# Substitutions in a minibinder against an HU family protein

The target is an HU family DNA-binding protein from a Gammaproteobacteria bacterium.

Target sequence: MQKRDLVEHVRHEAGLTRKEAKSAVDAVLSGITQALTDGDSVVLTGFGSLSARHRAAYTARHPRTGEPVAVPARKHVVFKAGKLLNESVNG

Starting binder sequence: MSESIANLLNALVFLAAAFVRSAKKEKDNKKAARKLRSAELILDSAIEQTKLSIKKSSGEDRREAKKFLAKLKSFRKSTKKLRKKYES

The two are predicted to dock like this:
């Protein structure tokens, strides 16, 4: 399923125009993206939650030379599937 | 409430309202109930997200978020009541 198929599903099920459905899907995705960028988590009841997990910057040692190496902070997005979603996939 | 969370919540409410309107036009009671269940899940997400925003807020922002939460809960309750009518 691609994004355009999701937009079509929303258009059909919610009785929206194609433009309205695309705008609504885009607004949800951009709202989630911006919330995570801002350091917030997003809870989608009956589906799951999204958050950014991170590790602080630290100093390591170069394995060959022993010299200090700065390791920058990293982030990645984590999705945690909710109970209802997991149950739905298992029938 | 942050601007990004407010935008998300507005989109969720718009979608929930659209599903409710679409359900009221549906001739098949099973399809209508399914659309109302979708609206309920969307509203549950908006409610939970608003509760998180209230926890982080104070002053007028908190008061406004609590008013919004009350409206969401009322909408959620009426949506469930309508769905139960289609399922009976």

All structures and binding changes described here are computed predictions, with none measured experimentally.

## Variant 1

L15->K/S45->G was predicted to impair binding severely relative to the starting binder, the first template. Binder L15, in helix 1, had packed against target A24, while S45, in helix 2, had touched target L44 and hydrogen-bonded to the T45 backbone. The variant could not be placed reliably. A charge at a nonpolar contact or a helix loosened by glycine could be responsible.

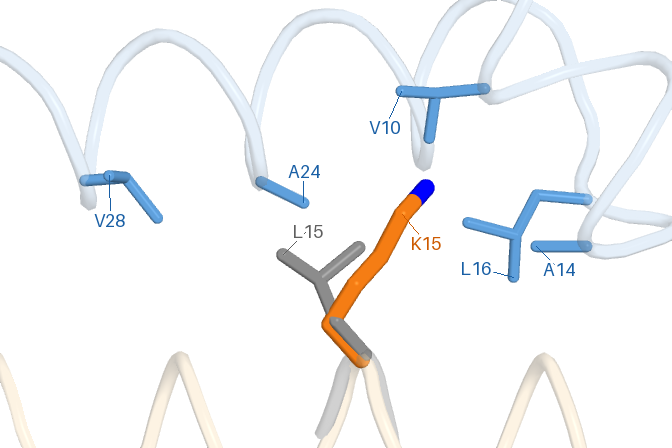
L15->K laid onto the template's pose near target V10, A14, L16, A24 and V28, with the old side chain gray, the new one orange and target residues blue. Only one of the repeated predictions is pictured each time, with dashes for its possible hydrogen bonds; the text counts only contacts that most of the models share.

## Variant 2

With F14->K/R34->T, predicted affinity decreased sharply. Binder F14, in helix 1, had rested on target L16 and A24, and R34, in helix 2, had formed a salt bridge with target E13. Neither replacement held a lasting contact, and binder L15 also left target A24. Nonpolar packing and a charge pair disappeared together, so their costs could not be separated.

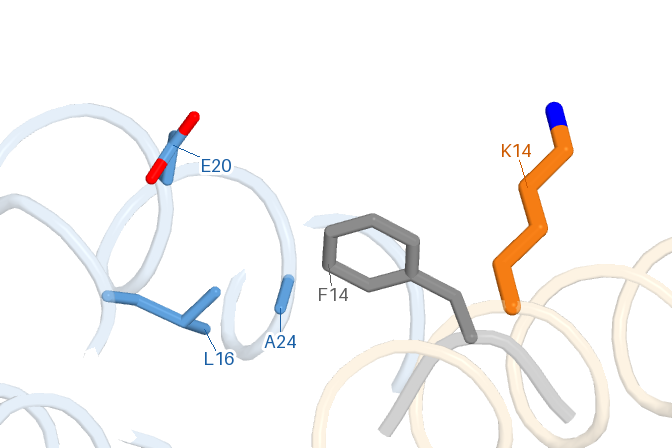
F14->K beside target L16, E20 and A24.

## Variant 3

S4->M/A18->H was strongly disfavored by the calculation. In helix 1, binder S4 had touched target Q34 and hydrogen-bonded to D38, while A18 had packed against target L16. No dependable binding arrangement emerged. Methionine lacks serine's hydroxyl, and histidine may have been too bulky or polar beside the target's leucine.

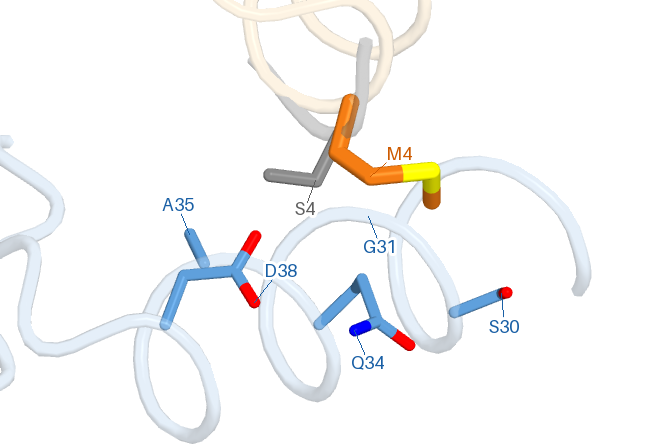
S4->M near target G31, Q34, A35 and D38.

## Variant 4

L12->M/S22->R made the modelled interaction weaker. Binder position 12, in helix 1, exchanged a glancing contact with target V28 for one with L44. Farther along, R22 lay against target A14 and G15 but lacked serine's hydrogen bond to the target E13 backbone, a plausible cost. The salt bridge to target E13 also passed from binder R34 to K35.

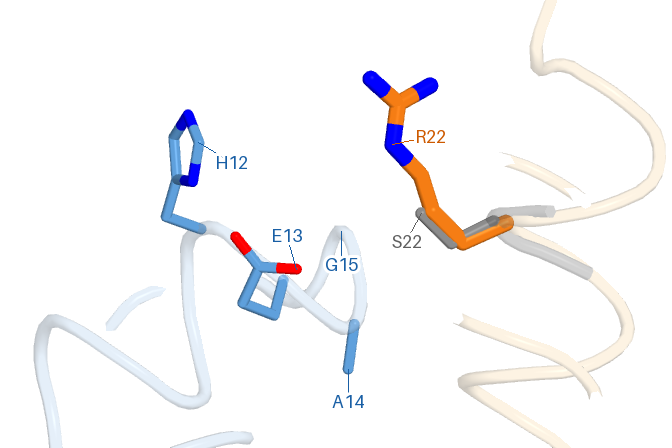
S22->R alongside target E13, A14 and G15.

## Variant 5

S4->D/A11->V underperformed in silico by a wide margin. Binder D4 still touched target Q34, but its short side chain put a negative charge near target D38, where serine had made a hydrogen bond. Binder V11, in helix 1, touched target A24 as well as alanine's partner, A27. Meanwhile, binder L8 lost target I32 and F14 lost target A24, suggesting that repulsion or extra bulk had displaced the helix.

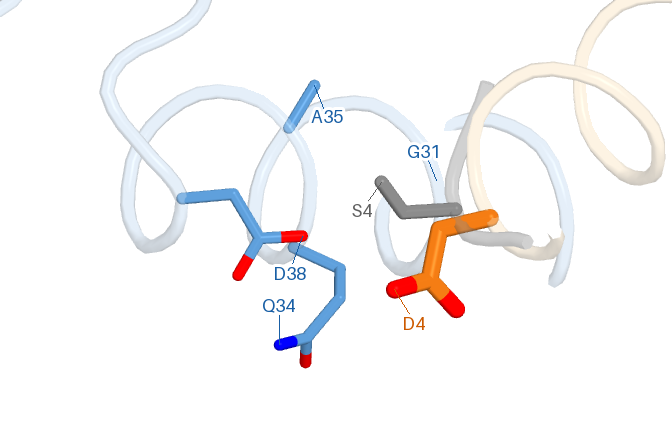
S4->D near target Q34 and D38.

## Variant 6

F14->A/D44->S greatly decreased predicted affinity. Alanine at binder position 14 could not maintain the ring's packing on target L16 and A24, and binder L8 and L15 lost their respective contacts with target I32 and A24. In helix 2, binder S44 preserved aspartate's packing and backbone hydrogen bond with target T45. The missing ring was therefore the likelier cause, consistent with variant 2.

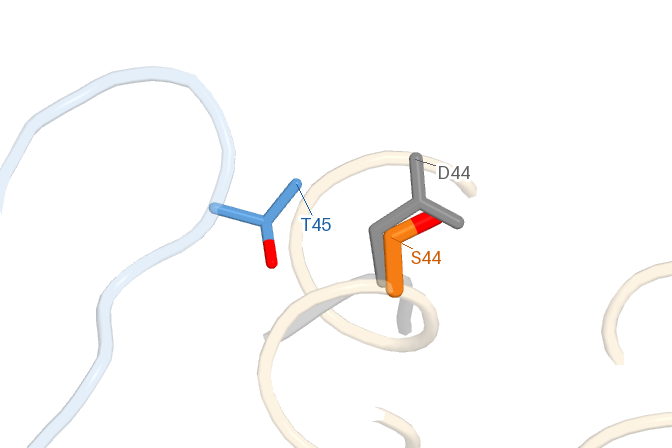
D44->S next to target T45.

## Variant 7

For L41->N/S45->A, the modelled interaction became much weaker. Binder L41, in helix 2, had grazed the target loop at T45 and G46, and asparagine only brushed T45. Binder A45 still touched target L44 but had no hydroxyl to bond with the T45 backbone. Binder D44 also lost its hold on target T45, and L8 left target G31. Anchoring at this loop appeared to matter.

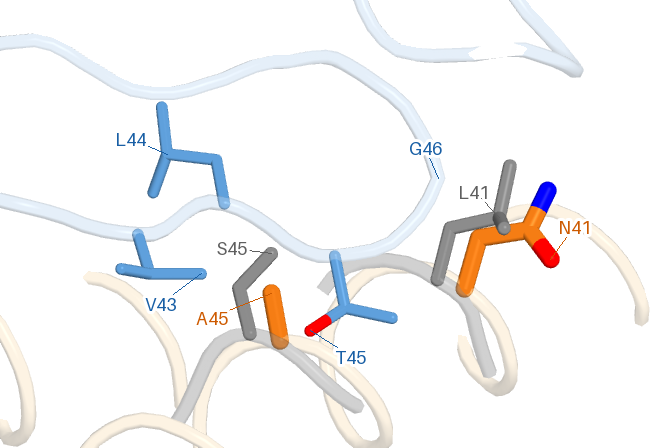
L41->N/S45->A beside target V43, L44, T45 and G46.

## Variant 8

L8->M/S22->N was predicted to improve binding and became the template. Binder M8, in helix 1, retained target V28 and G31 but not I32. Binder N22 preserved both the hydrogen bond to the target E13 backbone and the packing on A14.

Elsewhere, binder L12 gained packing on target V28, F14 on target E20, and L41 on target T45. The contacts of binder S4 with target D38, A11 with target A27, and F14 with target A24 lapsed. Flexible methionine may have let the helices settle differently, although neither substitution was tested alone.

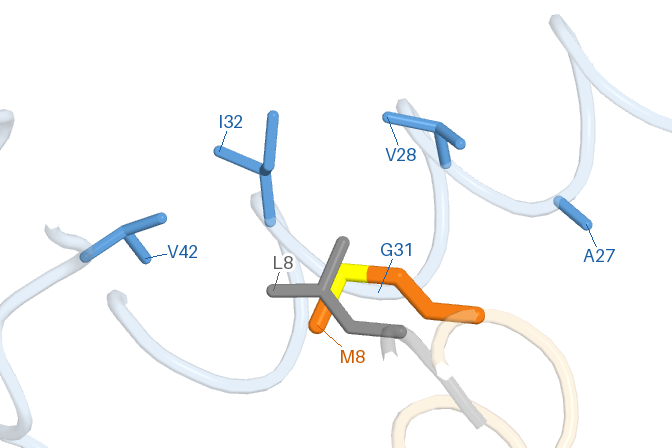
L8->M among target A27, V28, G31 and I32.

## Variant 9

N7->F/E48->I was disfavored by the calculation. In helix 1, binder F7 only skimmed target A27, as asparagine had, probably leaving its ring largely exposed. In helix 2, I48 packed on target strand residue V43, whereas glutamate had brushed T45. However, binder L12 lost target V28, so the added hydrophobicity came with a loss of existing packing.

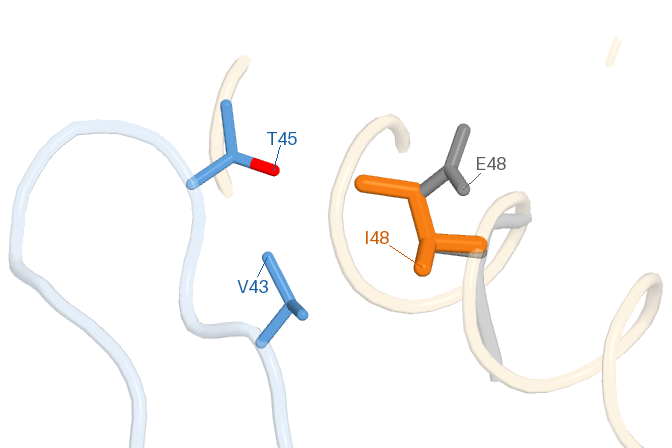
E48->I near target V43 and T45.

## Variant 10

Predicted affinity decreased with L41->S/L52->V. Binder S41 replaced leucine's packing on target T45 with a hydrogen bond to its backbone. Farther along helix 2, V52 lost leucine's faint contact with target S41. A new hydrogen bond must repay the cost of displacing water, and this one may not have made up for the two shortened side chains.

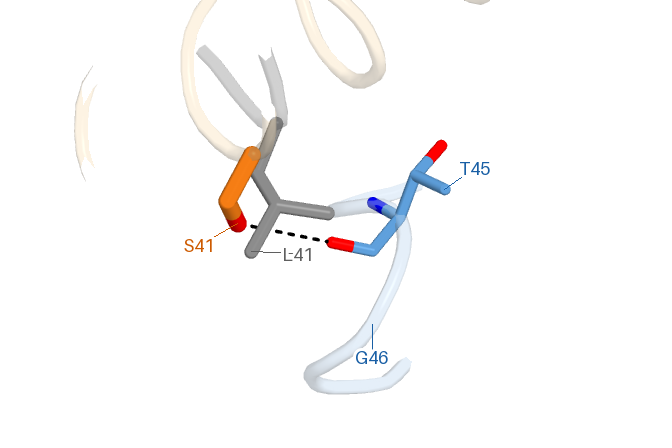
L41->S beside target T45 and G46.

## Variant 11

A11->G/L12->Q was predicted to impair binding drastically. In the template, these neighboring binder residues packed on A24 and V28, respectively, along one target helix. The variant had no well-defined position on the target. Glycine removes a methyl group and destabilizes helices, while glutamine is a polar partner for valine, so either could have undermined this patch.

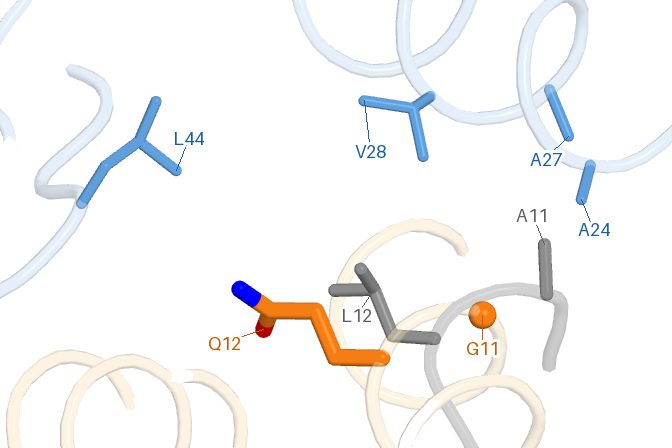
A11->G/L12->Q facing target A24, A27, V28 and L44.

## Variant 12

S4->E/F19->Y outperformed the template in silico and replaced it. Binder E4 touched target Q34, as serine had, and Y19, in helix 1, kept phenylalanine's packing on target E13 and A14. These unchanged contacts did not explain the gain. Still, a negative charge was evidently tolerable at binder position 4, perhaps because glutamate, being longer than aspartate, could keep it away from target D38.

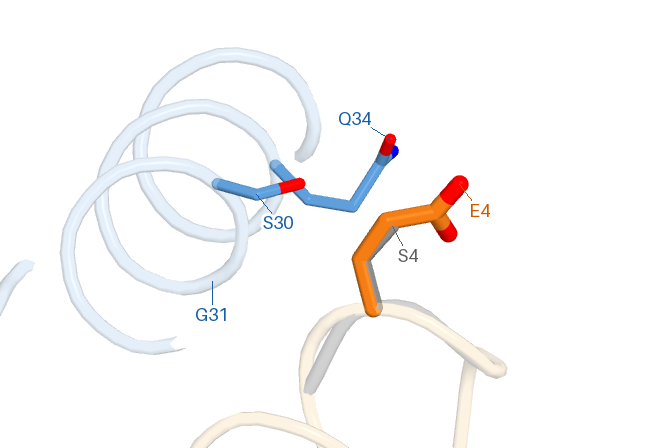
S4->E near target S30, G31 and Q34.

## Variant 13

L15->V/S45->R made the modelled interaction far weaker. Binder V15 only grazed target V10, A14, L16 and A24, where leucine had packed on A24. Binder R45 kept a hydrogen bond to the target T45 backbone and added packing on L44 and T45. Binder E48 and K56 gained packing on target V43 and D40, respectively, while I5 left target Q34 and L41 left target T45. Valine may have been too short, or arginine large enough to shift the binder.

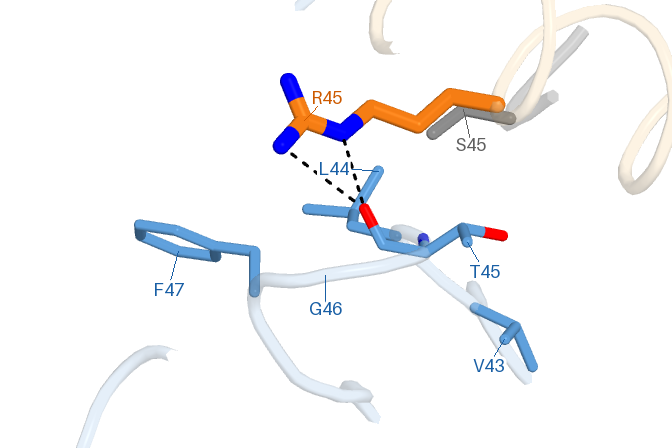
S45->R against target V43, L44, T45 and G46.

## Variant 14

The calculation heavily disfavored M8->K/N22->H. In the current template, binder M8 lay on target V28, G31 and I32, and N22 touched target A14 and hydrogen-bonded to the E13 backbone. The variant's placement was too uncertain to assign contacts. Lysine resembles methionine in length but would bring a charge onto a nonpolar surface, and histidine may not have reproduced asparagine's bonding geometry.

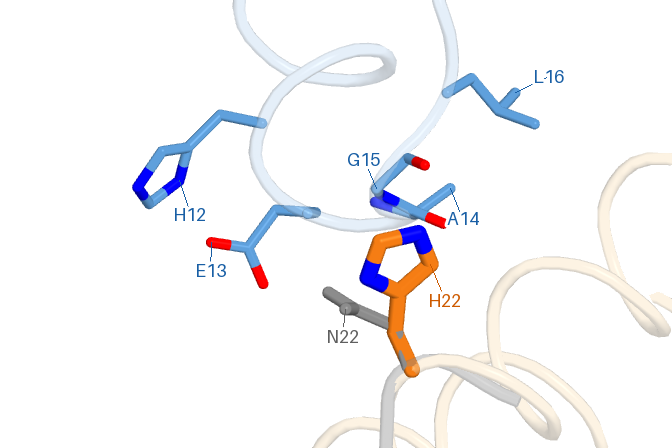
N22->H laid onto the template's pose near target E13, A14 and G15.

## Variant 15

K35->R/S45->P underperformed in silico. In helix 2, binder K35 had simply packed on target E13, whereas arginine formed a salt bridge with it and a hydrogen bond to its backbone. Binder P45 touched target L44 but lost serine's hydrogen bond to the T45 backbone, and binder L41 slipped off target T45. Proline cannot donate a hydrogen bond and tends to distort helices, which may have outweighed any benefit from arginine.

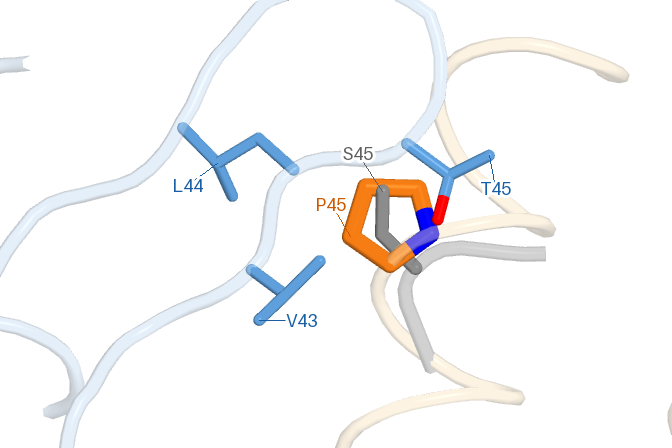
S45->P beside target V43, L44 and T45.

## Variant 16

I5->F/D44->Y caused a large decrease in predicted affinity. Binder I5, early in helix 1, had packed on target Q34 and A35, but phenylalanine found no consistent partner. Binder Y44 remained against target T45, as aspartate had. The visible loss was thus at binder position 5, where a rigid ring may have fitted poorly, although a cost from tyrosine could not be excluded.

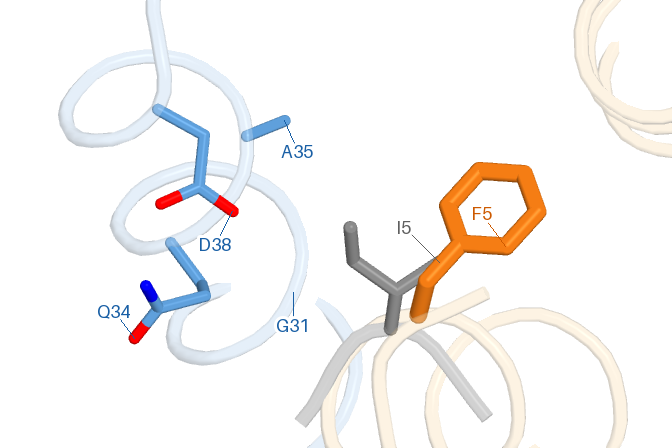
I5->F near target G31, Q34, A35 and D38.

## Variant 17

E4->H/Y19->V was predicted to impair binding substantially. Binder H4 still touched target Q34, while V19 kept target A14 but no longer reached E13. Binder N22 gained a hydrogen bond to the target H12 backbone, yet I5 lost target Q34 and A11 lost target A24. The aromatic ring at binder position 19 may have helped seat the whole helix, though histidine could also have disturbed it.

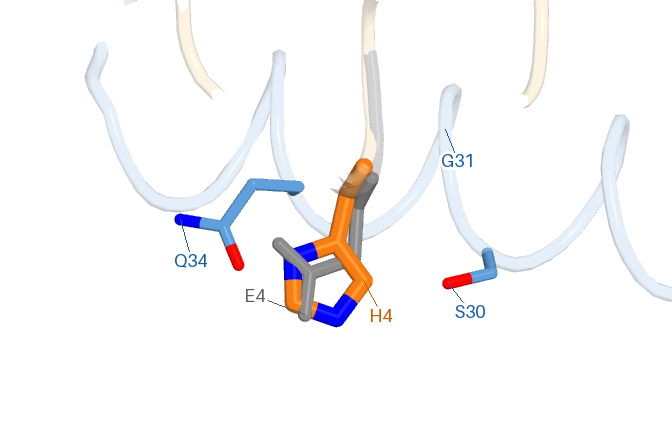
E4->H near target S30, G31 and Q34.

## Variant 18

With S38->T/L52->M, predicted affinity increased, and this variant became the template. Both positions lie in binder helix 2. Neither serine nor threonine at position 38 maintained a target contact, and M52 merely brushed target S41, like leucine before it. The contacts offered no explanation, leaving an indirect effect on the binder's shape as one possibility.

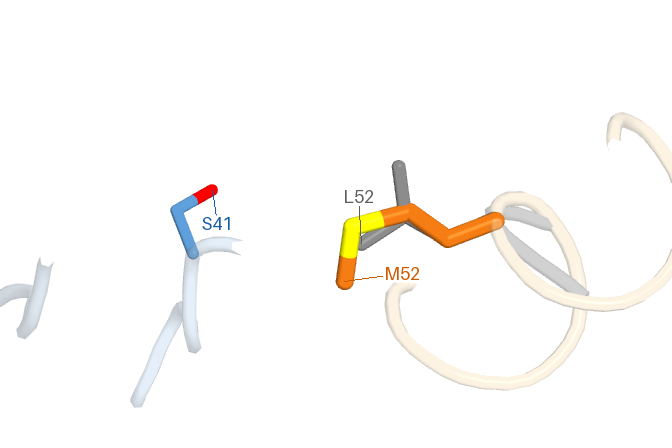
L52->M near target S41.

## Variant 19

A11->P/K56->F made the modelled interaction much weaker. Binder P11 packed on target A27 and V28 in place of alanine's partner, A24. In helix 2, F56 lost lysine's salt bridge with target D40 and gained no stable contact. Binder I5 also left target Q34 and A35, and M8 left target V28. Proline probably disturbed helix 1 just as helix 2 lost an electrostatic anchor.

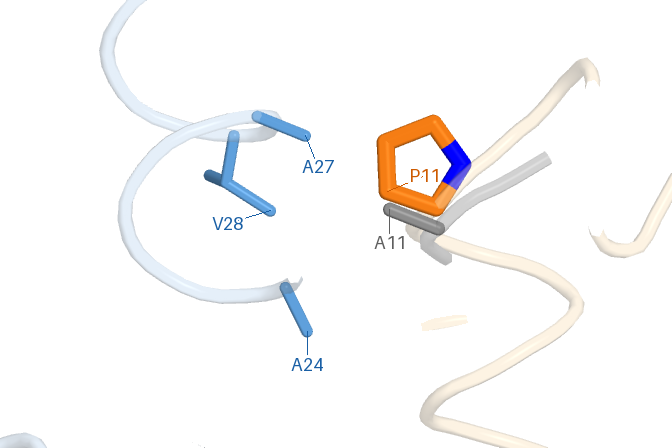
A11->P facing target A24, A27 and V28.

## The best design and what the target favors

Variant 18 was the best design overall, carrying S4->E/L8->M/F19->Y/S22->N/S38->T/L52->M. It had a confidently modelled interface and was predicted to bind far better than the starting binder.

Final binder sequence: MSEEIANMLNALVFLAAAYVRNAKKEKDNKKAARKLRTAELILDSAIEQTKMSIKKSSGEDRREAKKFLAKLKSFRKSTKKLRKKYES

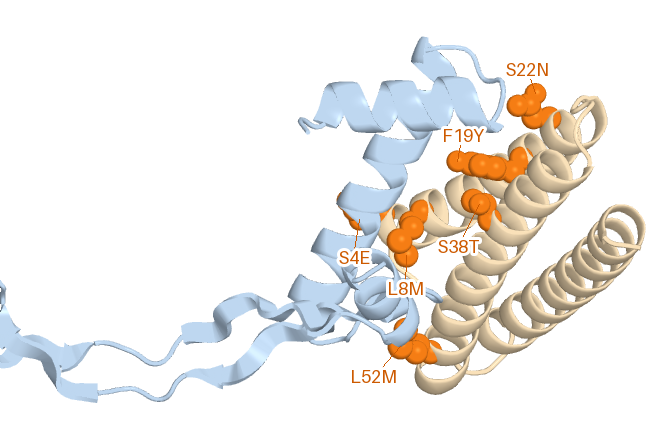
The whole final complex, with the target pale blue, the binder pale orange and side chains that differ from the start as orange spheres.

Because substitutions came in pairs, preferences at individual positions remain inferences. The predictions chiefly favored a well-fitted nonpolar face on binder helix 1: I5 against target Q34 and A35, M8 against target V28 and G31, L12 against target V28, and a small A11 and larger L15 against target A24. Binder F14 and A18 covered target L16, with an aromatic residue at binder position 19 over target E13 and A14.

Around this face, the predictions favored specific polar partners. Binder N22 and K35 hydrogen-bonded to the target E13 backbone, S45 bonded to the target T45 backbone, and positively charged K56 paired with target D40. Binder L41 and D44 flanked target T45, while E4 sat against target Q34.

The calculation disfavored variants that put lysine on the nonpolar face, shrank binder residues 14, 15 or 19, replaced A11 or S45, or introduced glycine or proline into the helices. Aspartate close to target D38 and bulky replacements at binder positions 5 and 22 also accompanied predicted losses. Overall, the predictions favored preserving close packing and its polar anchors, since an added contact was no assurance of a stronger modelled interaction.